The target is a helix-turn-helix domain-containing protein from Nitrospirota, possibly a single domain of it: MGTAPKSELMTVAETCRYLKITPRTLYRYLRSRQIPAFKLGKEWRFVRSDLEQWIRDRTRSAVSSSTE

The starting binder is an antibody Fv: VH: QVQLVQSGAEVKKPGASVKVSCKASGYTFALQFMHWVRQAPGQGLEWMGYIFPHNGDTKYNEKFKGKATMTSDTSASTAYMELSSLRSDDTAVYYCARVYYIYPGLHYWGQGTTVTVSS VL: DIVMTQSPSTLSASVGDRVTITCKASQSVEDDLAWYQQKPGKAPKLLISDASTLQSGVPSRFSGSGSGTEFTLTISSLQPDDFATYFCQQSYSDPWTFGQGTKLEIK

Modelled complex:
């Protein structure tokens, strides 16, 4: 067990640092159901690979949707 | 491009059930909430709830608990909504809909599925 | 549940008119307010999100304003394509709720 993997499961705080946004903004995304997330107990959790794909999808959608 | 294609119109008798499908394409199906919205004839829009296909989590508008059951099949990129114990006042158009990544609000809509319940 | 009340329920107007549709929330929804247009037999179309953000492809004659509990949708110069039913919708709190709709008819 030589190398510890990067955490795949992220908290609100970790996700805010990753996305470089405030918790207020992240909770707005959660309220509007704009961001992939699930509850573990009462707390929001995020899958890192899901967030990476979500970022890619947003970048692609932003470029494409400029004509919508 | 994002598309939501719903199953065809249904005519049912009271007491039956119906399962409406919504097949999605053009995005990562598992990572987006799928919402369901109903519209009775000549009426406004009612939010029924959502499913998050990644883990199957659902949230129902209390009005539709026990009436509606939302499921999904990620391998088929398809969301489902089953209505049980149909009554004439369940006659409506049922839409699946999804939030756009950049803006809140339901930007993508299926074409709607008309469910008619008549004796 | 947050009740969204639109006024008027029906509005008759002529091409070229300026029209205003009002949406009132029973409690604050901050800016989490969307406006939709719906034509007969069609799914709703999102016009405005976050109270005032015009969606891509929506004509600039549409505008939204307000925050908290009172919101307006304005069409500055009505065109034939604008005769439809309009709904506001809050996404601040579950369950999400729509206004009852405003039918905009040709006079």

Binder residues are marked HC (heavy chain) or LC (light chain) and numbered sequentially along each chain, not by an antibody scheme. Unmarked residues belong to the target. All structures and binding outcomes here come from computation, not experiment.

One part of the site is rich in arginine, with R28 and R31 in a helix and R33 in the following loop. Next come Q34, P36 and A37, and a later helix presents D50, Q53, D57, R58 and S61. At the start, acidic LC residues pair with R31 and R33, aromatic side chains from both chains surround R33, and the HC loops reach across to the later helix. Each candidate is made from, and compared with, the working design, meaning the best so far.

Is combining HC T28Y, HC F33E and HC H54R likely to harm binding? Yes, it is predicted to be harmful, and the working design stays as it is. Beforehand, HC T28 lies against Q53 and hydrogen-bonds to D57, HC F33 rests on R33, and HC H54 hydrogen-bonds to D50. The candidate cannot be placed reliably on the target, so its contacts are unknown, and no single substitution can be blamed.

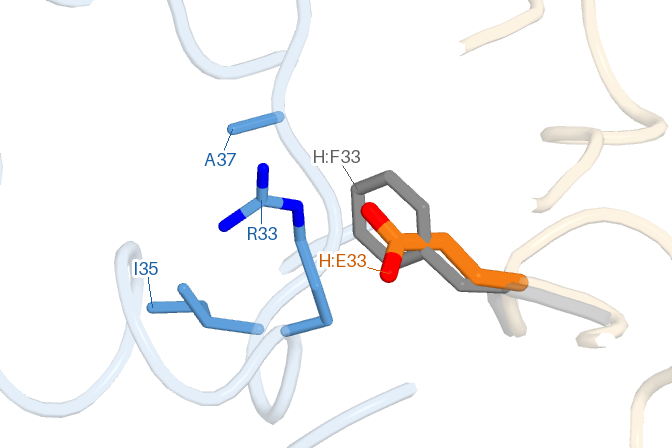
HC F33E is overlaid on the earlier design's pose, with the old side chain gray, the new one orange, and target R33, I35 and A37 blue. Throughout, dashed lines are the polar contacts of just the one model drawn; a bond that most other predictions lack is treated as absent in the text.

Does HC H54R alone make the association less stable? No, it is predicted to become far more stable, and the substitution is kept. The histidine's hydrogen bond to D50 gives way to a salt bridge, with the arginine also lying against that aspartate. A long, positively charged side chain probably suits this acidic spot better than a mostly neutral histidine, enough to outweigh a lost hydrogen bond between HC Y101 and D57. The previous candidate's trouble therefore seems to involve one or both of its other substitutions.

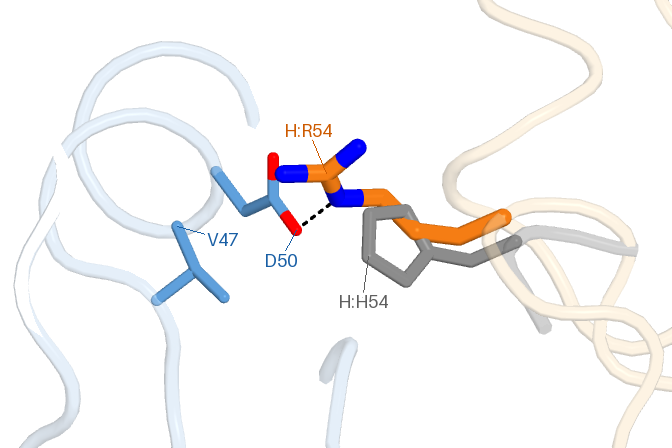
HC H54R is shown with target V47 and D50.

So if we introduce HC F33Y, does binding go down? Yes, predicted binding drops, and phenylalanine stays. Either ring rests on R33, but the added hydroxyl finds no hydrogen bond to the target, and HC F52 loses contact with A37. This suggests that even a small addition disturbs the neighbouring fit.

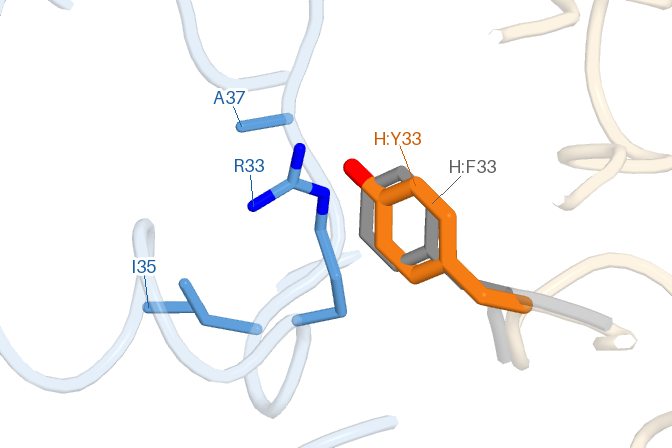
HC F33Y is shown with target R33, I35 and A37.

Is it true that HC L31V, HC F33L and HC R54S together would leave binding unaffected? No, binding is expected to drop sharply, and none is kept. In the working design, HC L31 fits against P36, D50 and Q53, HC F33 meets R33, and HC R54 pairs with D50. The candidate has no dependable bound structure. Each new side chain is smaller and serine cannot form a salt bridge, so lost packing and lost charge are both plausible causes.

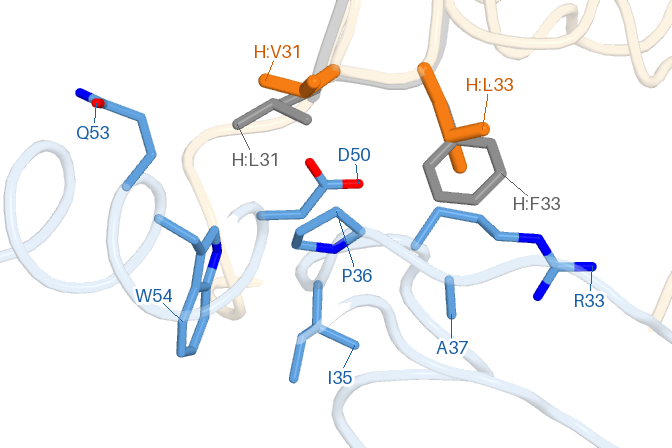
HC L31V and HC F33L are overlaid on the earlier design's pose, with target R33, I35, P36, A37, D50, Q53 and W54.

Up, down or flat: how does HC F33W affect binding? Down, by the prediction, so it is set aside. Tryptophan keeps the R33 contact and extends to I35 and P36, while HC I102 gains contact with R58. However, HC H35 parts from R33, HC F52 parts from A37, and HC Y100 loses its hydrogen bond to the S61 backbone. The larger ring may win its contacts at the expense of others.

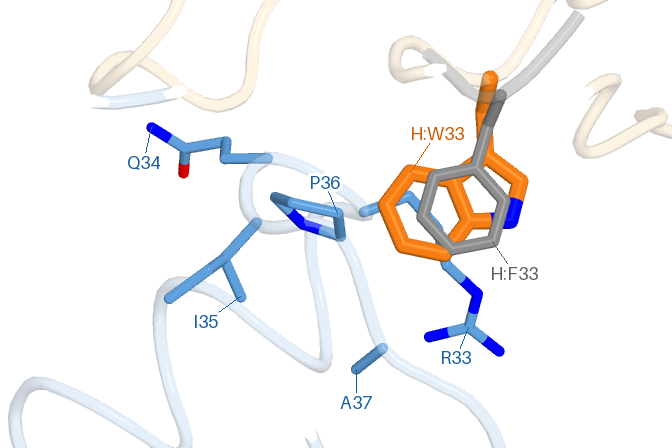
HC F33W is shown with target R33, Q34, I35, P36 and A37.

Are HC F33E, HC Y100L and LC Y92F together likely to be harmful? Yes, the predicted harm is large, and the working design is unchanged. The original rings lie against R33, S61 and R31 respectively, and HC Y100 also hydrogen-bonds to the S61 backbone. Glutamate might look like a natural partner for R33, but the candidate's placement is too uncertain to show any pairing. Both candidates with HC F33E fare poorly, though neither isolates it.

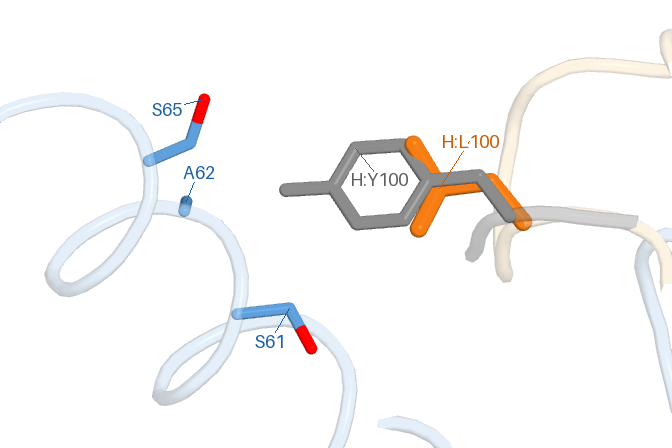
HC Y100L is overlaid on the earlier design's pose, with target S61, A62 and S65.

Does LC S91D destabilize the complex? No, the modelled association becomes more stable, and the substitution joins the working design. Serine only grazes R31 and S32, whereas aspartate forms a salt bridge with R28. LC D32 now also lies against R28 and pairs with its charge, and HC P104 comes into contact with it too. Gathering acidic groups around this arginine apparently outweighs the losses at R31, namely the LC E30 salt bridge and the LC Y92 packing.

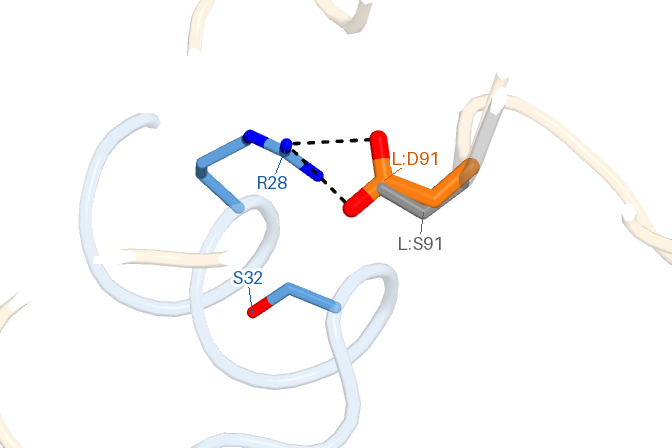
LC S91D is shown with target R28 and S32.

If we introduce HC L31N, HC V99I and LC D91S, does binding go down? Yes, computed binding drops steeply, and the candidate is discarded. Before the change, HC L31 contacts P36, D50 and Q53, HC V99 contacts Q34, and LC D91 pairs with R28. No trustworthy arrangement emerges afterward. Undoing the favourable aspartate probably contributes, but its share cannot be separated from the HC changes.

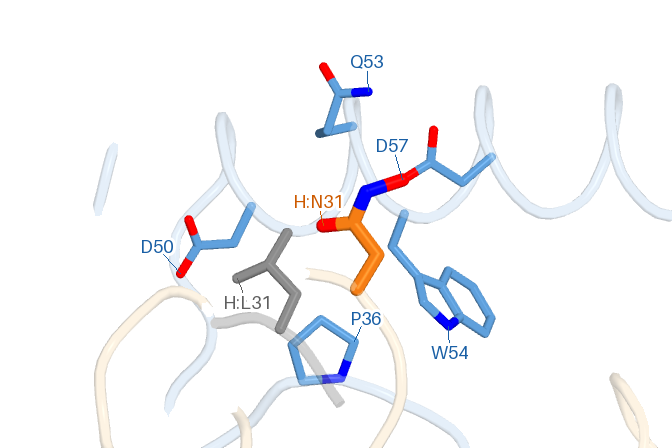
HC L31N is shown with target P36, D50, Q53, W54 and D57.

Is it true that HC F33W, now alongside LC D91, would leave binding unaffected? No, predicted binding would fall a long way, so phenylalanine remains. Where phenylalanine meets only R33, tryptophan also reaches I35, P36 and A37, with nothing lost elsewhere. The contacts do not explain this drop, and they caution against blaming the earlier tryptophan result solely on disturbed neighbours.

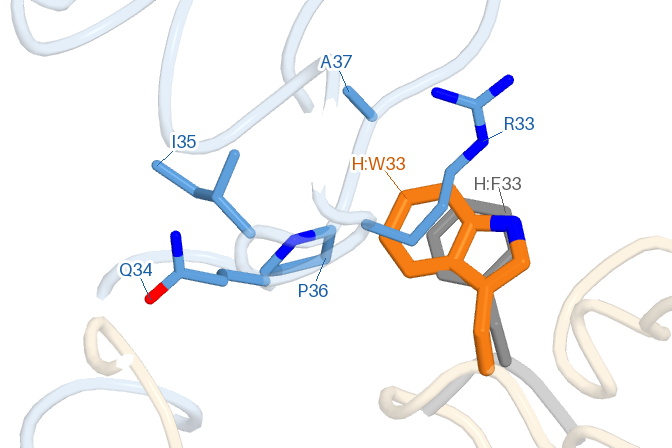
HC F33W is drawn beside target R33, Q34, I35, P36 and A37.

Does LC D94S send binding up, down or leave it flat? Down is the prediction, and aspartate is retained. LC D94 forms a salt bridge with R33, while serine makes no lasting contact with the target. The aromatic residues around R33 seemingly cannot make up for the missing negative charge.

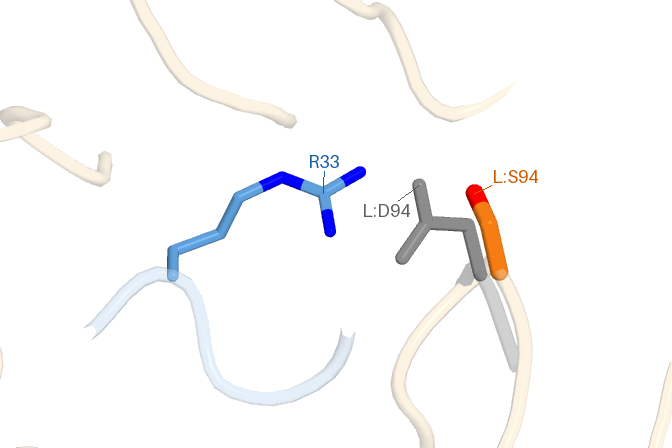
LC D94S is shown with target R33.

Is HC F52L likely to hurt binding? No, it is predicted to be about neutral, and the working design keeps phenylalanine. The ring lies against P36 and A37, whereas leucine only brushes A37. Since losing this packing costs so little, it is probably a minor part of the interface.

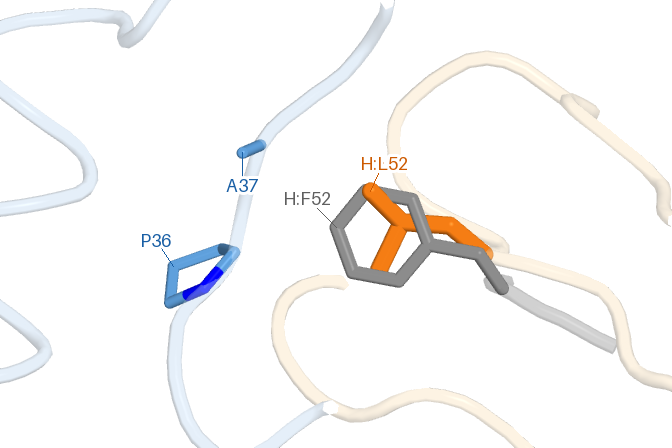
HC F52L is shown with target P36 and A37.

Does HC N55W make the association less stable? No, computed stability is about the same, and the substitution is not adopted. Asparagine scarcely reaches F38, while tryptophan settles against the strand residues F38 and V47. That is a reasonable hydrophobic match, and the contacts do not reveal why it brings no clear gain.

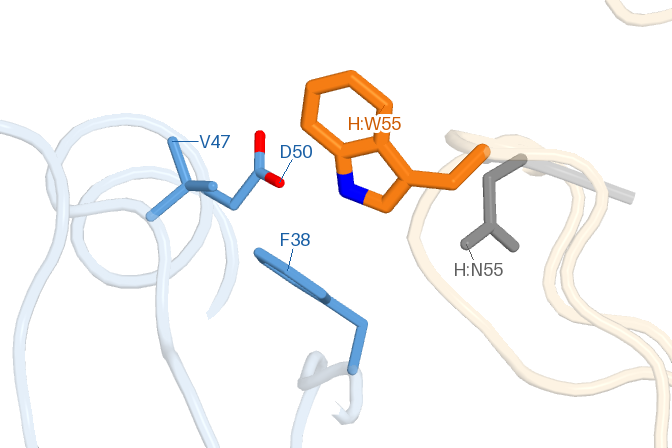
HC N55W is shown with target F38, V47 and D50.

So if we introduce HC R54K, HC Y100G and LC Y92W, does binding go down? No, predicted binding goes up, and all three are carried forward. Lysine preserves the packing and salt bridge with D50. Glycine gives up the tyrosine's contact with S61 and only skims Q34, and HC I102 loses contact with A62. LC W92 rests against R31, which the tyrosine hardly reaches in the preceding design. A broad aromatic face suits arginine and could explain the gain, but no candidate isolates that substitution.

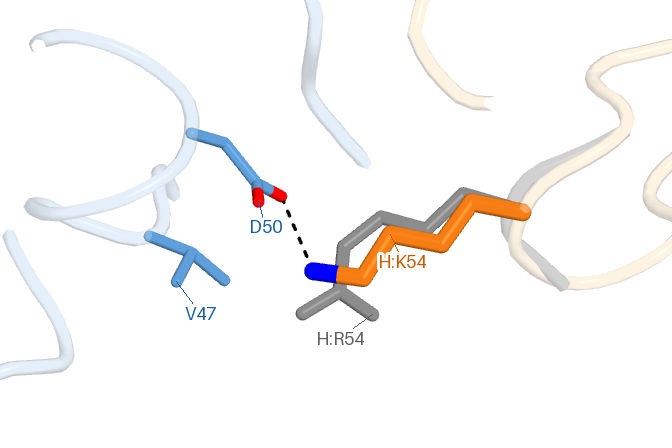
HC R54K is shown with target V47 and D50.

Would HC L31F, HC G100S and LC D32G leave binding unaffected? No, a large drop is predicted, and none is kept. HC F31 meets D50 and Q53 as leucine does, and HC S100 makes only glancing contact with Q34 and E68. LC G32, however, loses the aspartate's salt bridges to R28 and R31 and its packing on R28. Elsewhere HC P104 leaves Q34, while HC Y101 gains contact with W54 and a hydrogen bond to D57, and HC I102 regains A62. The lost charge is the likeliest cause, though it is not tested alone.

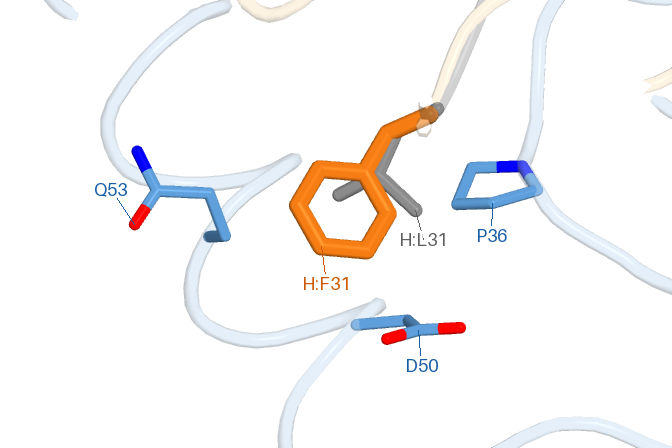
HC L31F is shown with target P36, D50 and Q53.

Up, down or flat: what does HC H35Q do to binding? Roughly flat, as modelled, so histidine stays. Histidine sits against R33, and glutamine makes only faint contact with it. This particular contact with R33 therefore appears dispensable.

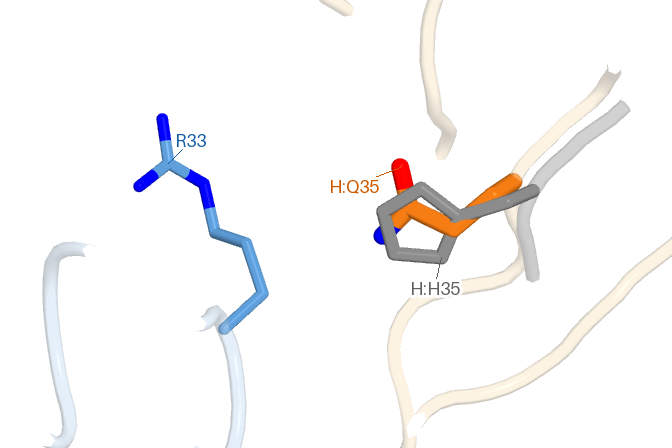
HC H35Q is shown with target R33.

Is HC P104T likely to be harmful to binding? Yes, it is expected to be, and proline is retained. Proline lies against R28 and Q34. Threonine contacts R28 and S32 and hydrogen-bonds to R28, while Q34 gains packing from HC V99 and hydrogen bonds from the backbones of HC G100 and HC Y101. These gains do not account for a loss; perhaps proline's rigidity helps hold the loop in its binding shape.

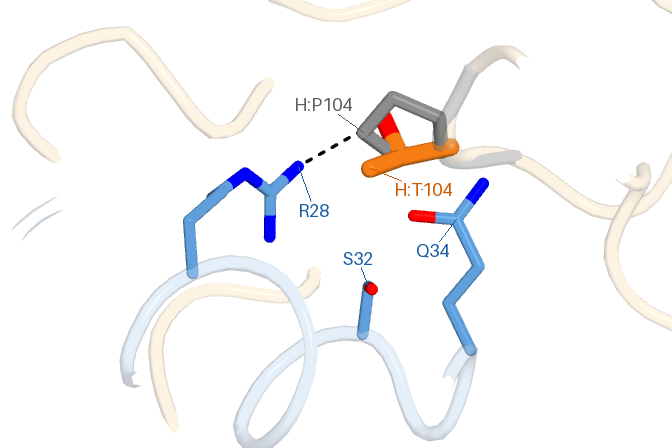
HC P104T is shown with target R28, S32 and Q34.

The best design overall carries HC H54K, HC Y100G, LC S91D and LC Y92W relative to the start. It is predicted to bind far better, with a confidently modelled interface.

Its sequence is: VH: QVQLVQSGAEVKKPGASVKVSCKASGYTFALQFMHWVRQAPGQGLEWMGYIFPKNGDTKYNEKFKGKATMTSDTSASTAYMELSSLRSDDTAVYYCARVGYIYPGLHYWGQGTTVTVSS VL: DIVMTQSPSTLSASVGDRVTITCKASQSVEDDLAWYQQKPGKAPKLLISDASTLQSGVPSRFSGSGSGTEFTLTISSLQPDDFATYFCQQDWSDPWTFGQGTKLEIK

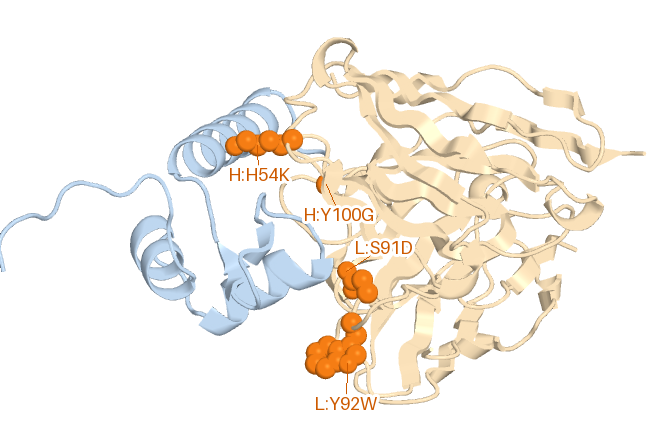
The whole final complex is shown with the target pale blue, the binder pale orange, and side chains that differ from the start as orange spheres.

Against this target, the predictions favor matching charges. D50 is best served by a long positive side chain, arginine or lysine, at HC 54. The target's arginines call for acids: aspartate at LC 91 for R28, at LC 94 for R33 and, on less direct evidence, at LC 32 for R28 and R31. In the final model, LC D50 also pairs with R28 and LC E30 with R24, though neither is varied.

Around those charges, the predictions favor phenylalanine at HC 33 against R33 and proline at HC 104 against R28 and Q34. Tryptophan at LC 92 and glycine at HC 100 are supported only in combination with HC K54. Leucine is the prudent choice at HC 31, although its replacements are never tested alone. HC 35, HC 52 and HC 55 each tolerate the substitution tried, without benefit.

The changes to avoid are removing the charged partners, enlarging HC 33 to tyrosine or tryptophan, and trading HC P104 for threonine. Extra contacts alone are a poor guide to predicted binding here.